The target is a putative methyltransferase from Actinomycetes.

Target sequence: MTRPFYTSHADLYDKLITDPVEPWVAAVHALLGGVPARSPGAGRAPSEGAPARILDAGCGTGRHAAALIALGHRVDLADASAELLALAARRCPGARTMLVDLCAWQPPPDYDAVACRGVLNDMITDEDRAAAVTALASALRPGGRLFLDVRDAAATRARSVTRLSYTSHASWDGGLLTIAEQFGDEPVHHFTMRPWTIAELTSRLTANGLTGITIDPGVGRRTPDRLFVTATRAMPGL

Starting minibinder sequence: MRLTRRQRDFLDRARRRLRALYRVFRSIAEAEDGDEGQLARILLHIARIFREAKRYFGWDDGEYDAFVRRSFEQMFN

Here is the predicted structure of the unmutated complex.
Amino acid sequence: MTRPFYTSHADLYDKLITDPVEPWVAAVHALLGGVPARSPGAGRAPSEGAPARILDAGCGTGRHAAALIALGHRVDLADASAELLALAARRCPGARTMLVDLCAWQPPPDYDAVACRGVLNDMITDEDRAAAVTALASALRPGGRLFLDVRDAAATRARSVTRLSYTSHASWDGGLLTIAEQFGDEPVHHFTMRPWTIAELTSRLTANGLTGITIDPGVGRRTPDRLFVTATRAMPGL
Amino acid sequence: MRLTRRQRDFLDRARRRLRALYRVFRSIAEAEDGDEGQLARILLHIARIFREAKRYFGWDDGEYDAFVRRSFEQMFN
């Protein structure tokens, strides 16, 4: 399990974290246009400027959630780290926070949208992958929309990288990408992730009743090995 | 504050490690194809160095905060 890398001084670390939030936030915001009103005759739909109820699943320090809130949405924050949630709560005053493990969570279907950026690559076992996708899908109301960022197994390469005093060595062990990296004379750090094939992701989304699956290059990412994936929770039949 | 030789050597080593990590961080961050996962892991190493220093010196929260803030100022300049 990947742990959050800091527990304090979020404002200082945020000065180092320069990745833009706007591309992801704009993509999610624009695509809420496919989310219908909760019932016929209810007020405006999210696509008509009404606030959407959004779950940021794996919210980290709340950078993306804060930007969605600034656009007028109501964002709830979920993360497995109490330390990250405390930082996110300070950034997003008044937002609901939930300390959850996606692999052991059964949320009610309360959300117009669920956003989960980059967290699913840490789901190593088939059981954890199934449970996490089920949790995300279960959080959506009928007609609600899921927004994912995952690492694409087909585009991810096992390479050796040298950059100044940094070295890393990646290798495949079946579907797992294992990485040994070292910064100068620091101890070697080992970690593992499991990138996603499109076939597996599509299968798990479909198994949870999600439809209208779209798959595009990653949004707000520097490398071509990420996917931006959207799906809609099916409305019940008449 | 007056430091022993052992304490000074620890701090000098921590500063060298932080500078090396920051240079790698900037190199990746400025590259068009820089990997955000590598950036996140470098920040974990930086945070670990700060925690090691706090533990080694037994700093209270104010002393620790001052060290962290000075270190970030040096990284940005």
């Amino acid at each position: 399990m990947t742990r959050p890398f800091y527990t304090s001084h979020a404002d200082l670390y945020d000065k180092l974290i320069t990745d833009p939030v706007e591309p992801w936030v704009a993509a999610v915001h624009a695509l809420l246009g496919g989310v219908p009103a909760r019932s016929p005759g209810a007020g405006r739909a999210p696509s008509e400027g009404a606030p959407a109820r959004i779950l940021d699943a794996g919210c980290g320090t709340g950078r993306h959630a804060a930007a969605l809130i600034a656009l007028g949405h109501r964002v709830d924050l979920a993360d497995a780290s109490a330390e990250l949630l405390a930082l996110a709560a300070r950034r997003c005053p008044g937002a609901r926070t939930m300390l959850v493990d996606l692999c052991a969570w059964q949320p009610p279907p309360d959300y117009d949208a669920v956003a989960c950026r980059g967290v699913l690559n840490d789901m190593i076992t088939d059981e954890d992958r199934a449970a996490a996708v089920t949790a995300l899908a279960s959080a959506l109301r009928p007609g609600g929309r899921l927004f994912l960022d995952v690492r694409d197994a087909a585009a991810t390469r096992a390479r050796s990288v040298t950059r100044l005093s940094y070295t890393s060595h990646a290798s495949w062990d079946g579907g797992l990408l294992t990485i040994a990296e070292q910064f100068g004379d620091e101890p070697v750090h080992h970690f593992t992730m499991r990138p996603w094939t499109i076939a597996e992701l599509t299968s798990r989304l479909t198994a949870n009743g999600l439809t209208g699956i779209t798959i595009d290059p990653g949004v707000g990412r520097r490398t071509p090995d990420r996917l931006f994936v959207t799906a809609t929770r099916a409305m019940p039949g008449l | 504050m007056r430091l022993t030789r052992r304490q000074r050597d620890f701090l000098d080593r921590a500063r060298r490690r932080l500078r090396a990590l920051y240079r790698v961080f900037r190199s990746i961050a400025e590259a068009e194809d820089g990997d955000e996962g590598q950036l996140a892991r470098i920040l974990l190493h930086i945070a670990r160095i700060f925690r090691e220093a706090k533990r080694y010196f037994g700093w209270d929260d104010g002393e620790y905060d001052a060290f962290v803030r000075r270190s970030f100022e040096q990284m940005f300049n």

All structures and contacts described here are computed, and the effect of each substitution is inferred from those predictions rather than measured.

The first variant, L43T, alters the binder's second helix, where L43 lies against target residues Y13, L16 and I17. Following this substitution, predicted binding to the target is essentially unaltered. The shorter, more polar threonine reaches only Y13, which suggests that the leucine's other contacts contribute little. The starting design remains the parent sequence, the best so far and the basis for the next variant.

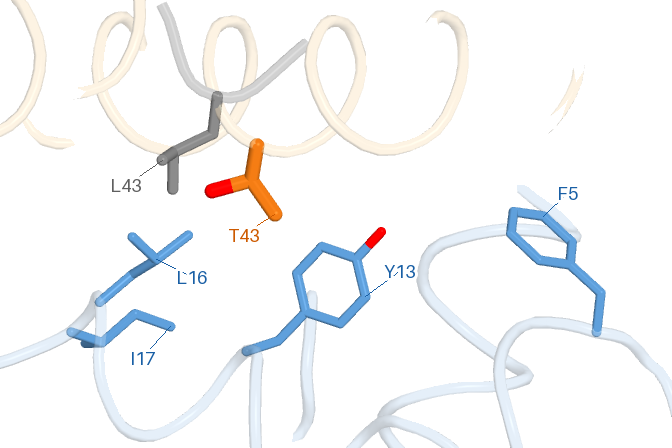
L43T is shown with target F5, Y13, L16 and I17, with the old side chain gray, the new one orange and target residues blue. Each close-up shows one of several predicted models, with close polar atoms joined by dashes; the discussion ignores those that don't recur across predictions.

In the binder's first helix, I28F replaces an isoleucine that rests on target R163 and forms a backbone hydrogen bond to target R222. Here the substitution raises predicted binding. The hydrogen bond is lost, but the phenylalanine spreads across target V161, R163 and Y166. A flat ring plausibly covers this surface of aliphatic carbons and tyrosine better than a compact, branched side chain does. I28F enters the parent sequence.

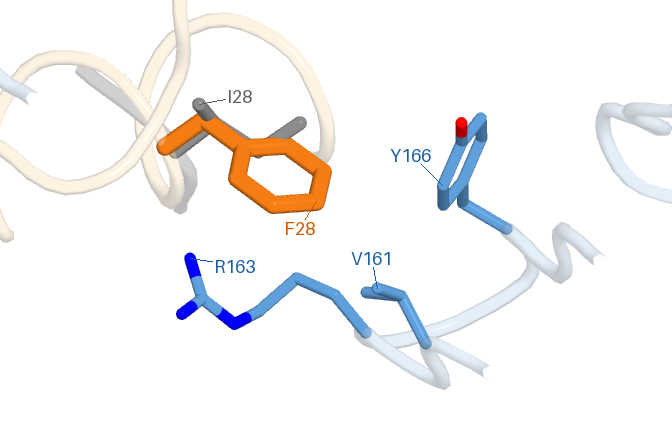
I28F is shown with target V161, R163 and Y166.

R17H, also in the first helix, changes an arginine that forms a salt bridge with target E186. The model indicates that it likely disfavors complex formation. The histidine touches target F183 and E186 but forms no salt bridge. Being shorter and mostly uncharged at neutral pH, it is probably a poor replacement for arginine opposite a carboxylate. The parent sequence keeps R17.

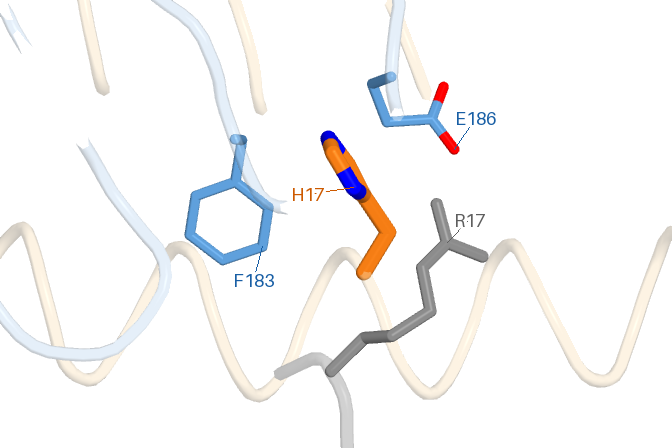
R17H is shown with target F183 and E186.

F72I lies in the binder's third helix, where the phenylalanine meets target L12, Y13 and L16. In the prediction, it appears to have no appreciable effect on binding to the target. The isoleucine retains only L12, so the ring's wider reach over this target helix seems dispensable. The substitution is not carried forward.

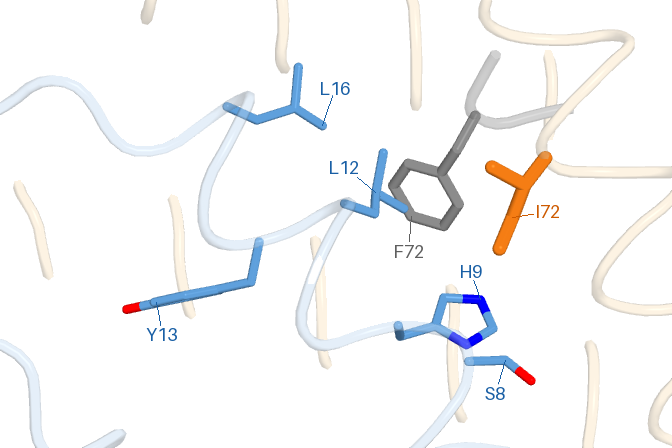
F72I is shown with target S8, H9, L12, Y13 and L16.

V24I adds one carbon to a first-helix valine that contacts target L164, Y166 and F183. Following V24I, predicted binding is enhanced. The isoleucine sits against Y166 and F183 and no longer touches L164. Binder Q38 and R41 also come into contact with F183, while several polar contacts elsewhere are exchanged. The gain may reflect a closer fit to the two aromatic rings from a side chain that keeps the branched shape of valine. V24I joins I28F in the parent sequence.

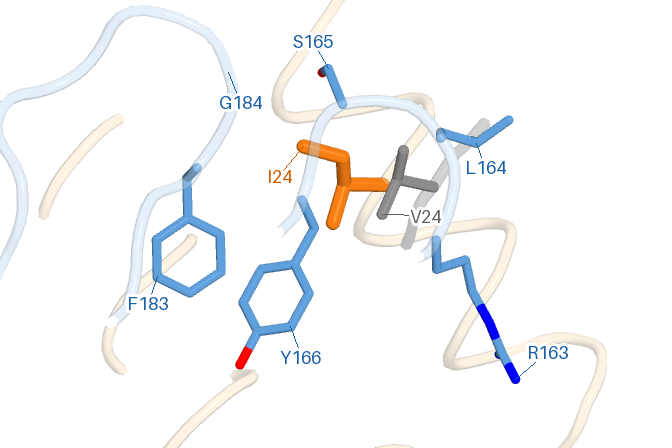
V24I is shown with target R163, L164, S165, Y166, F183 and G184.

The variant L39Q changes a second-helix leucine that only grazes target D19. Here the substitution raises computed binding. The glutamine lies along target L16 and I17 and hydrogen-bonds to both the backbone and the side chain of target T18, which binder F25 now touches as well. A target loop offers polar groups that leucine cannot satisfy, and an amide, able both to donate and to accept hydrogen bonds, probably suits it better. The parent sequence now carries V24I+I28F+L39Q.

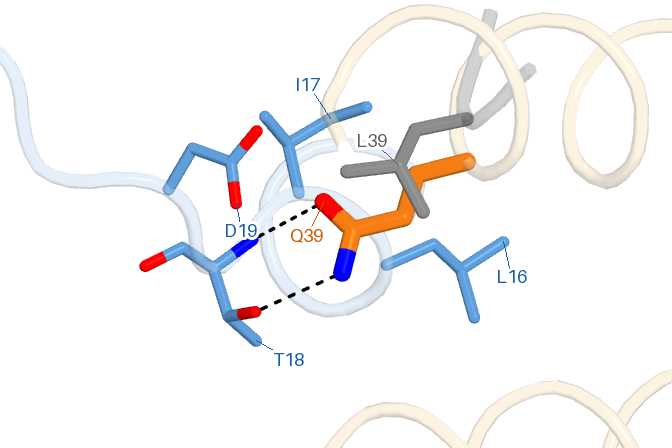
L39Q is shown with target L16, I17, T18 and D19.

Near the binder's C-terminus, F76Q replaces a third-helix phenylalanine that leans on target K15. According to the model, it likely leaves complex formation unaffected. The glutamine makes only glancing contact with K15, suggesting that the contact between ring and lysine is worth little. F76 stays in the parent sequence.

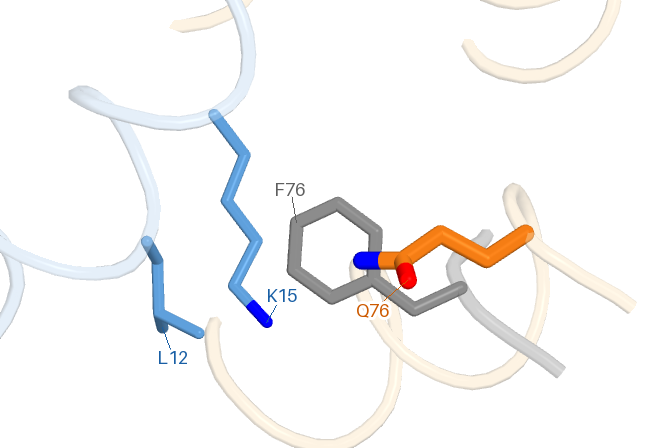
F76Q is shown with target L12 and K15.

F28W enlarges the first-helix ring that covers target V161, R163 and Y166. It appears to impair predicted binding to the target. The tryptophan keeps R163 and Y166, reaches target F183 and recovers the backbone hydrogen bond to target R222, but it leaves V161. Binder S27 also loses its backbone hydrogen bond to R163, and binder D33 no longer rests against that arginine. The larger indole probably disturbs the arrangement around R163, in a site that suits phenylalanine better than either isoleucine or tryptophan. F28 is retained.

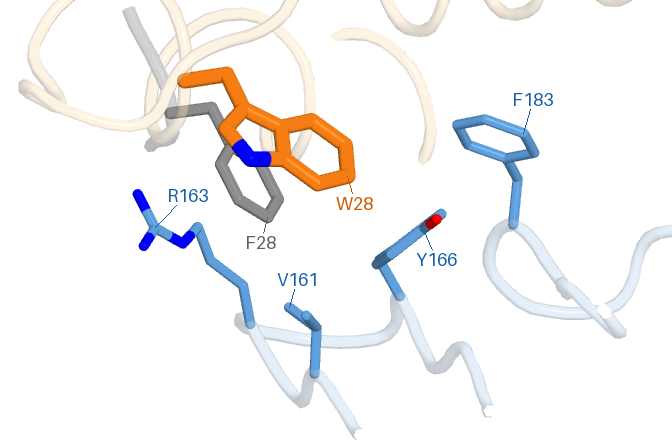
F28W is shown with target V161, R163, Y166 and F183.

R5P falls near the start of the first helix, at an arginine with no persistent target contact. Following R5P, modelled binding is about the same. The proline makes no lasting contact either. Proline usually disrupts helices but is often accommodated in their first turn, which may explain the tolerance here. The parent sequence is unchanged.

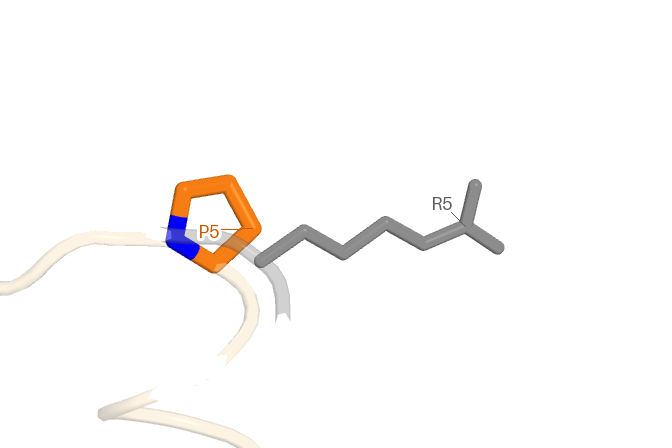
R5P is shown, with no target residue close enough to be drawn.

R51E reverses the charge of a second-helix residue that forms a salt bridge with target E83. Here the substitution keeps predicted binding steady. The glutamate touches target F5, while binder R48 gives up its salt bridge with target E186 and pairs with E83. This exchange of partners may cushion the loss of the original ion pair. The parent sequence keeps R51.

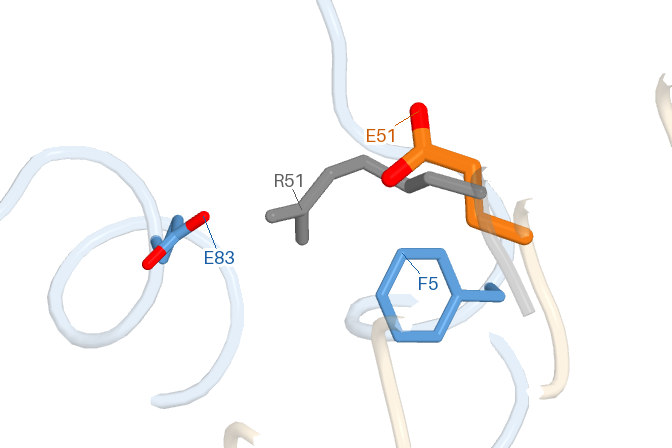
R51E is shown with target F5 and E83.

H45Y, in the same helix, replaces a histidine that sits against target F183 and E186. The prediction is that it likely leaves complex formation unaffected. The tyrosine meets the same residues, and the salt bridge from binder R48 to E186 is lost. The larger ring seems to be accommodated without finding anything new to bind, and it is not adopted.

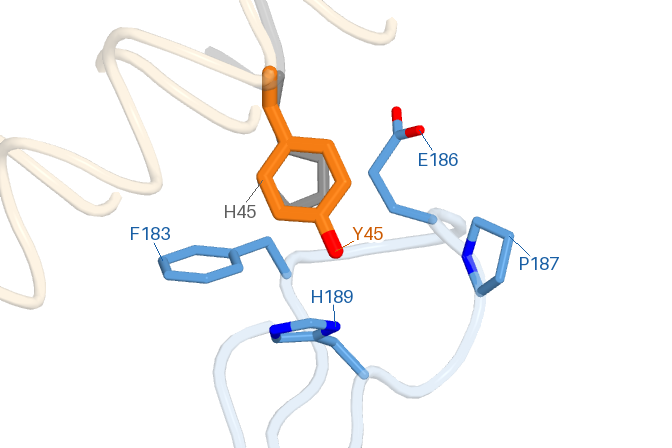
H45Y is shown with target F183, E186, P187 and H189.

R41L changes a second-helix arginine that lies across target E181, F183 and F191 and forms a salt bridge with E181. It appears to impair predicted binding severely. The leucine still touches E181 and F191, but the salt bridge and the F183 contact are gone, and the binder shifts on the target. Binder F25 loses target T18, and binder S27 no longer rests on target R163 and L164. Arginine probably helps fix the binder's position by laying its long side chain against the aromatic rings while its charged tip holds the glutamate. Leucine supplies only part of that chemistry, and R41 is kept.

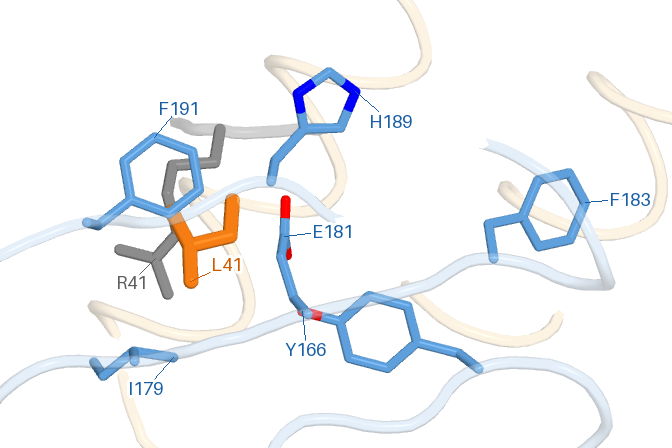
R41L is shown with target Y166, I179, E181, F183, H189 and F191.

L21A shortens a first-helix leucine that contacts target F183. Following L21A, predicted binding to the target is reduced. The alanine has no stable contact with the target, and binder F25 and S27, further along the helix, lose some of theirs. A methyl group is presumably too short to cover F183 and support the helix in the same position. L21 remains in the parent sequence.

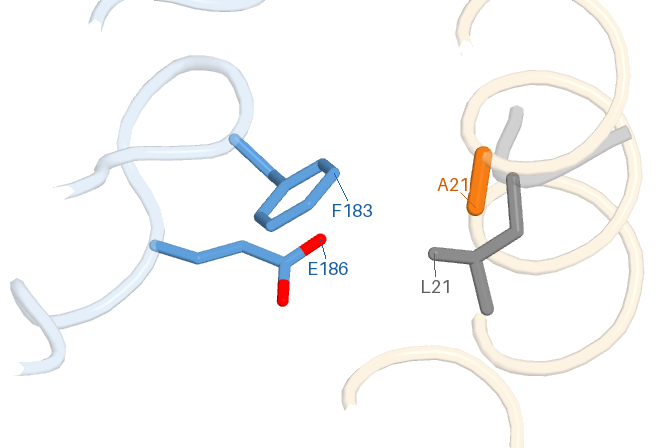
L21A is shown with target F183 and E186.

F76M returns to the third-helix phenylalanine that leans on target K15. Here the substitution keeps computed binding steady. The methionine preserves the K15 contact, and binder F72 gains one with target L16. With phenylalanine, glutamine and methionine all performing similarly, this peripheral position seems to discriminate little among side chains. The parent sequence is left as it is.

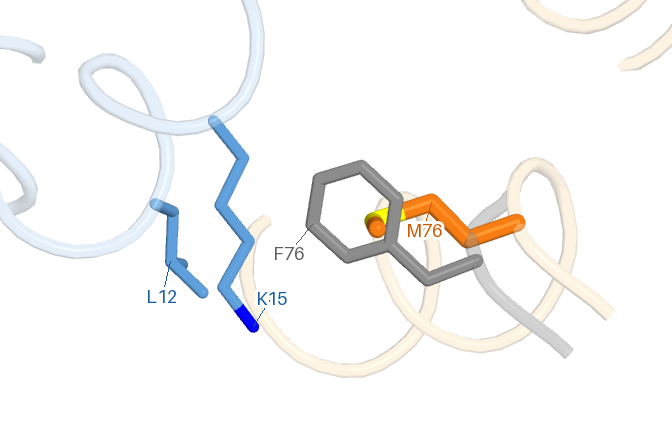
F76M is shown with target L12 and K15.

H45K puts a lysine in place of the second-helix histidine beside target F183 and E186. In the model, it likely leaves complex formation unaffected. The lysine touches F183 but forms no salt bridge with E186, and binder R48 loses its own bridge to that residue. A positive charge near an acid evidently does not guarantee an ion pair. The contact with F183, shared by histidine, tyrosine and lysine, may be all this position needs. H45 is retained.

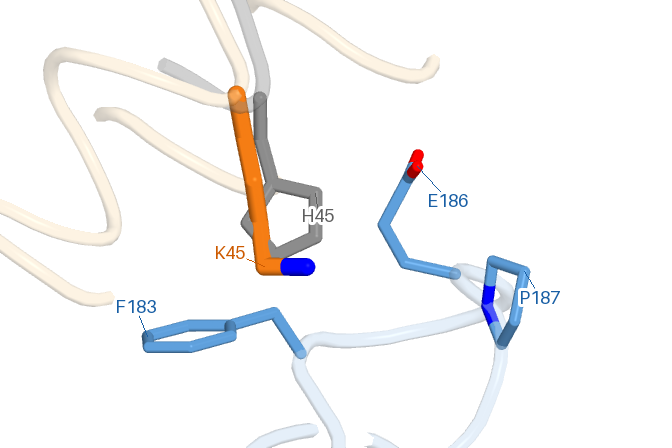
H45K is shown with target F183, E186 and P187.

F25Q replaces a first-helix phenylalanine that contacts target L16 and T18. It appears to have no real effect on predicted binding. The glutamine still touches L16 and hydrogen-bonds to its backbone, while binder Q39 trades its contact with L16 for a hydrogen bond to the backbone of target D19. The new polar contacts may roughly offset the lost nonpolar ones. The parent sequence keeps F25.

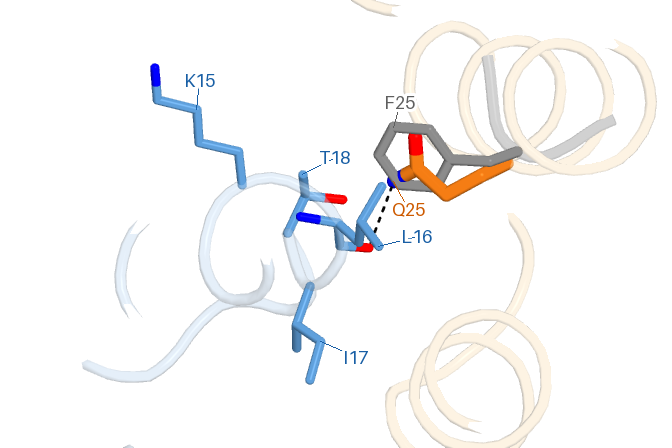
F25Q is shown with target K15, L16, I17 and T18.

K54R exchanges one basic residue for another at a second-helix position with no regular target contact. Following K54R, predicted binding is practically unaltered. The arginine also stays clear of the target, so little change would be expected from so conservative a substitution. It is not carried forward.

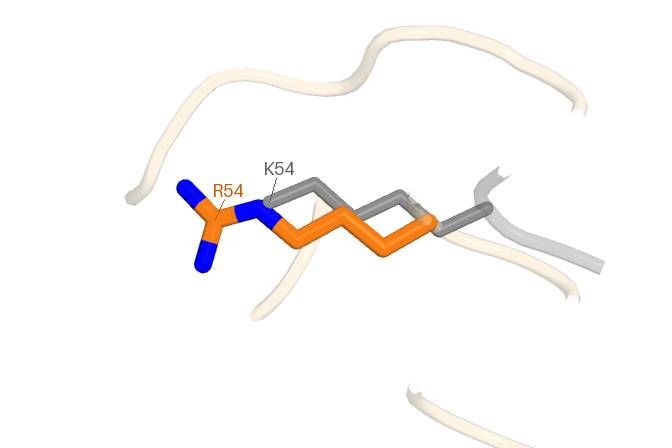
K54R is shown, with no target residue close enough to be drawn.

I24M replaces the first-helix isoleucine seated against target Y166 and F183. Here the substitution sharply lowers predicted binding. The methionine touches both rings and target L164, much as valine did, so its contacts alone do not explain the drop. Nearby, binder F28 loses target V161, binder S27 and D33 lose interactions with target R163, and backbone hydrogen bonds to target R222 appear. A similar rearrangement accompanies F28W. The longer, unbranched side chain may displace this end of the helix from the position it takes with isoleucine. I24 is retained.

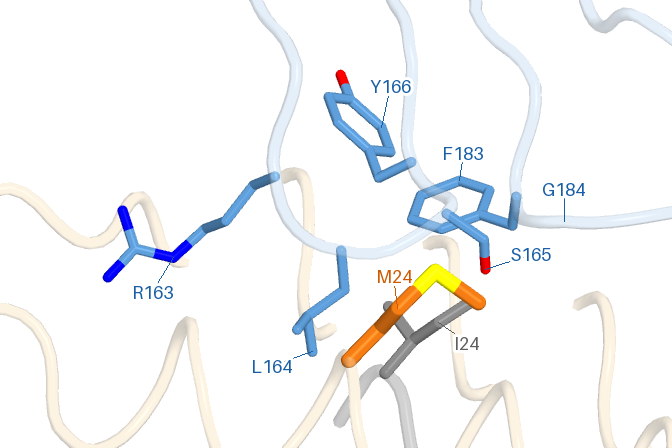
I24M is shown with target R163, L164, S165, Y166, F183 and G184.

The best design overall carries V24I+I28F+L39Q. It is predicted to bind far better than the starting design, and its interface is modelled with confidence.

Final sequence: MRLTRRQRDFLDRARRRLRALYRIFRSFAEAEDGDEGQQARILLHIARIFREAKRYFGWDDGEYDAFVRRSFEQMFN

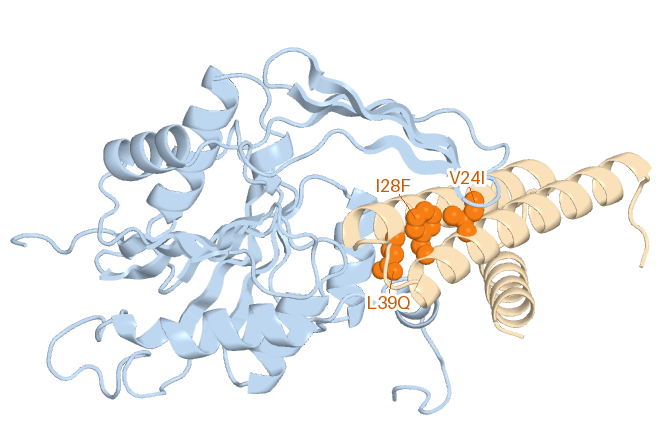
The final complex is shown with the target pale blue, the binder pale orange and the side chains that differ from the start as orange spheres.

The predictions favor a binder that closely fits the target surface formed by V161, R163, Y166 and F183. On the binder's first helix, this calls for a nonpolar side chain with the reach of leucine at position 21, the branched isoleucine at 24 and phenylalanine at 28. Among polar contacts, they favor arginine at binder position 41 for target E181 and its aromatic neighbors, arginine at 17 for target E186, and glutamine at 39 for hydrogen bonds to target T18.

Binder positions 25, 43, 45, 51, 72 and 76 touch the target but tolerate the individual substitutions tried, as do positions 5 and 54 outside the interface. The predictions argue most strongly against removing the arginine at position 41 or placing methionine at 24. They also disfavor tryptophan at 28, alanine at 21 and histidine at 17. At positions 24 and 28 in particular, the modelled target rewards a side chain of the appropriate shape, and extra length or bulk beyond that costs predicted binding.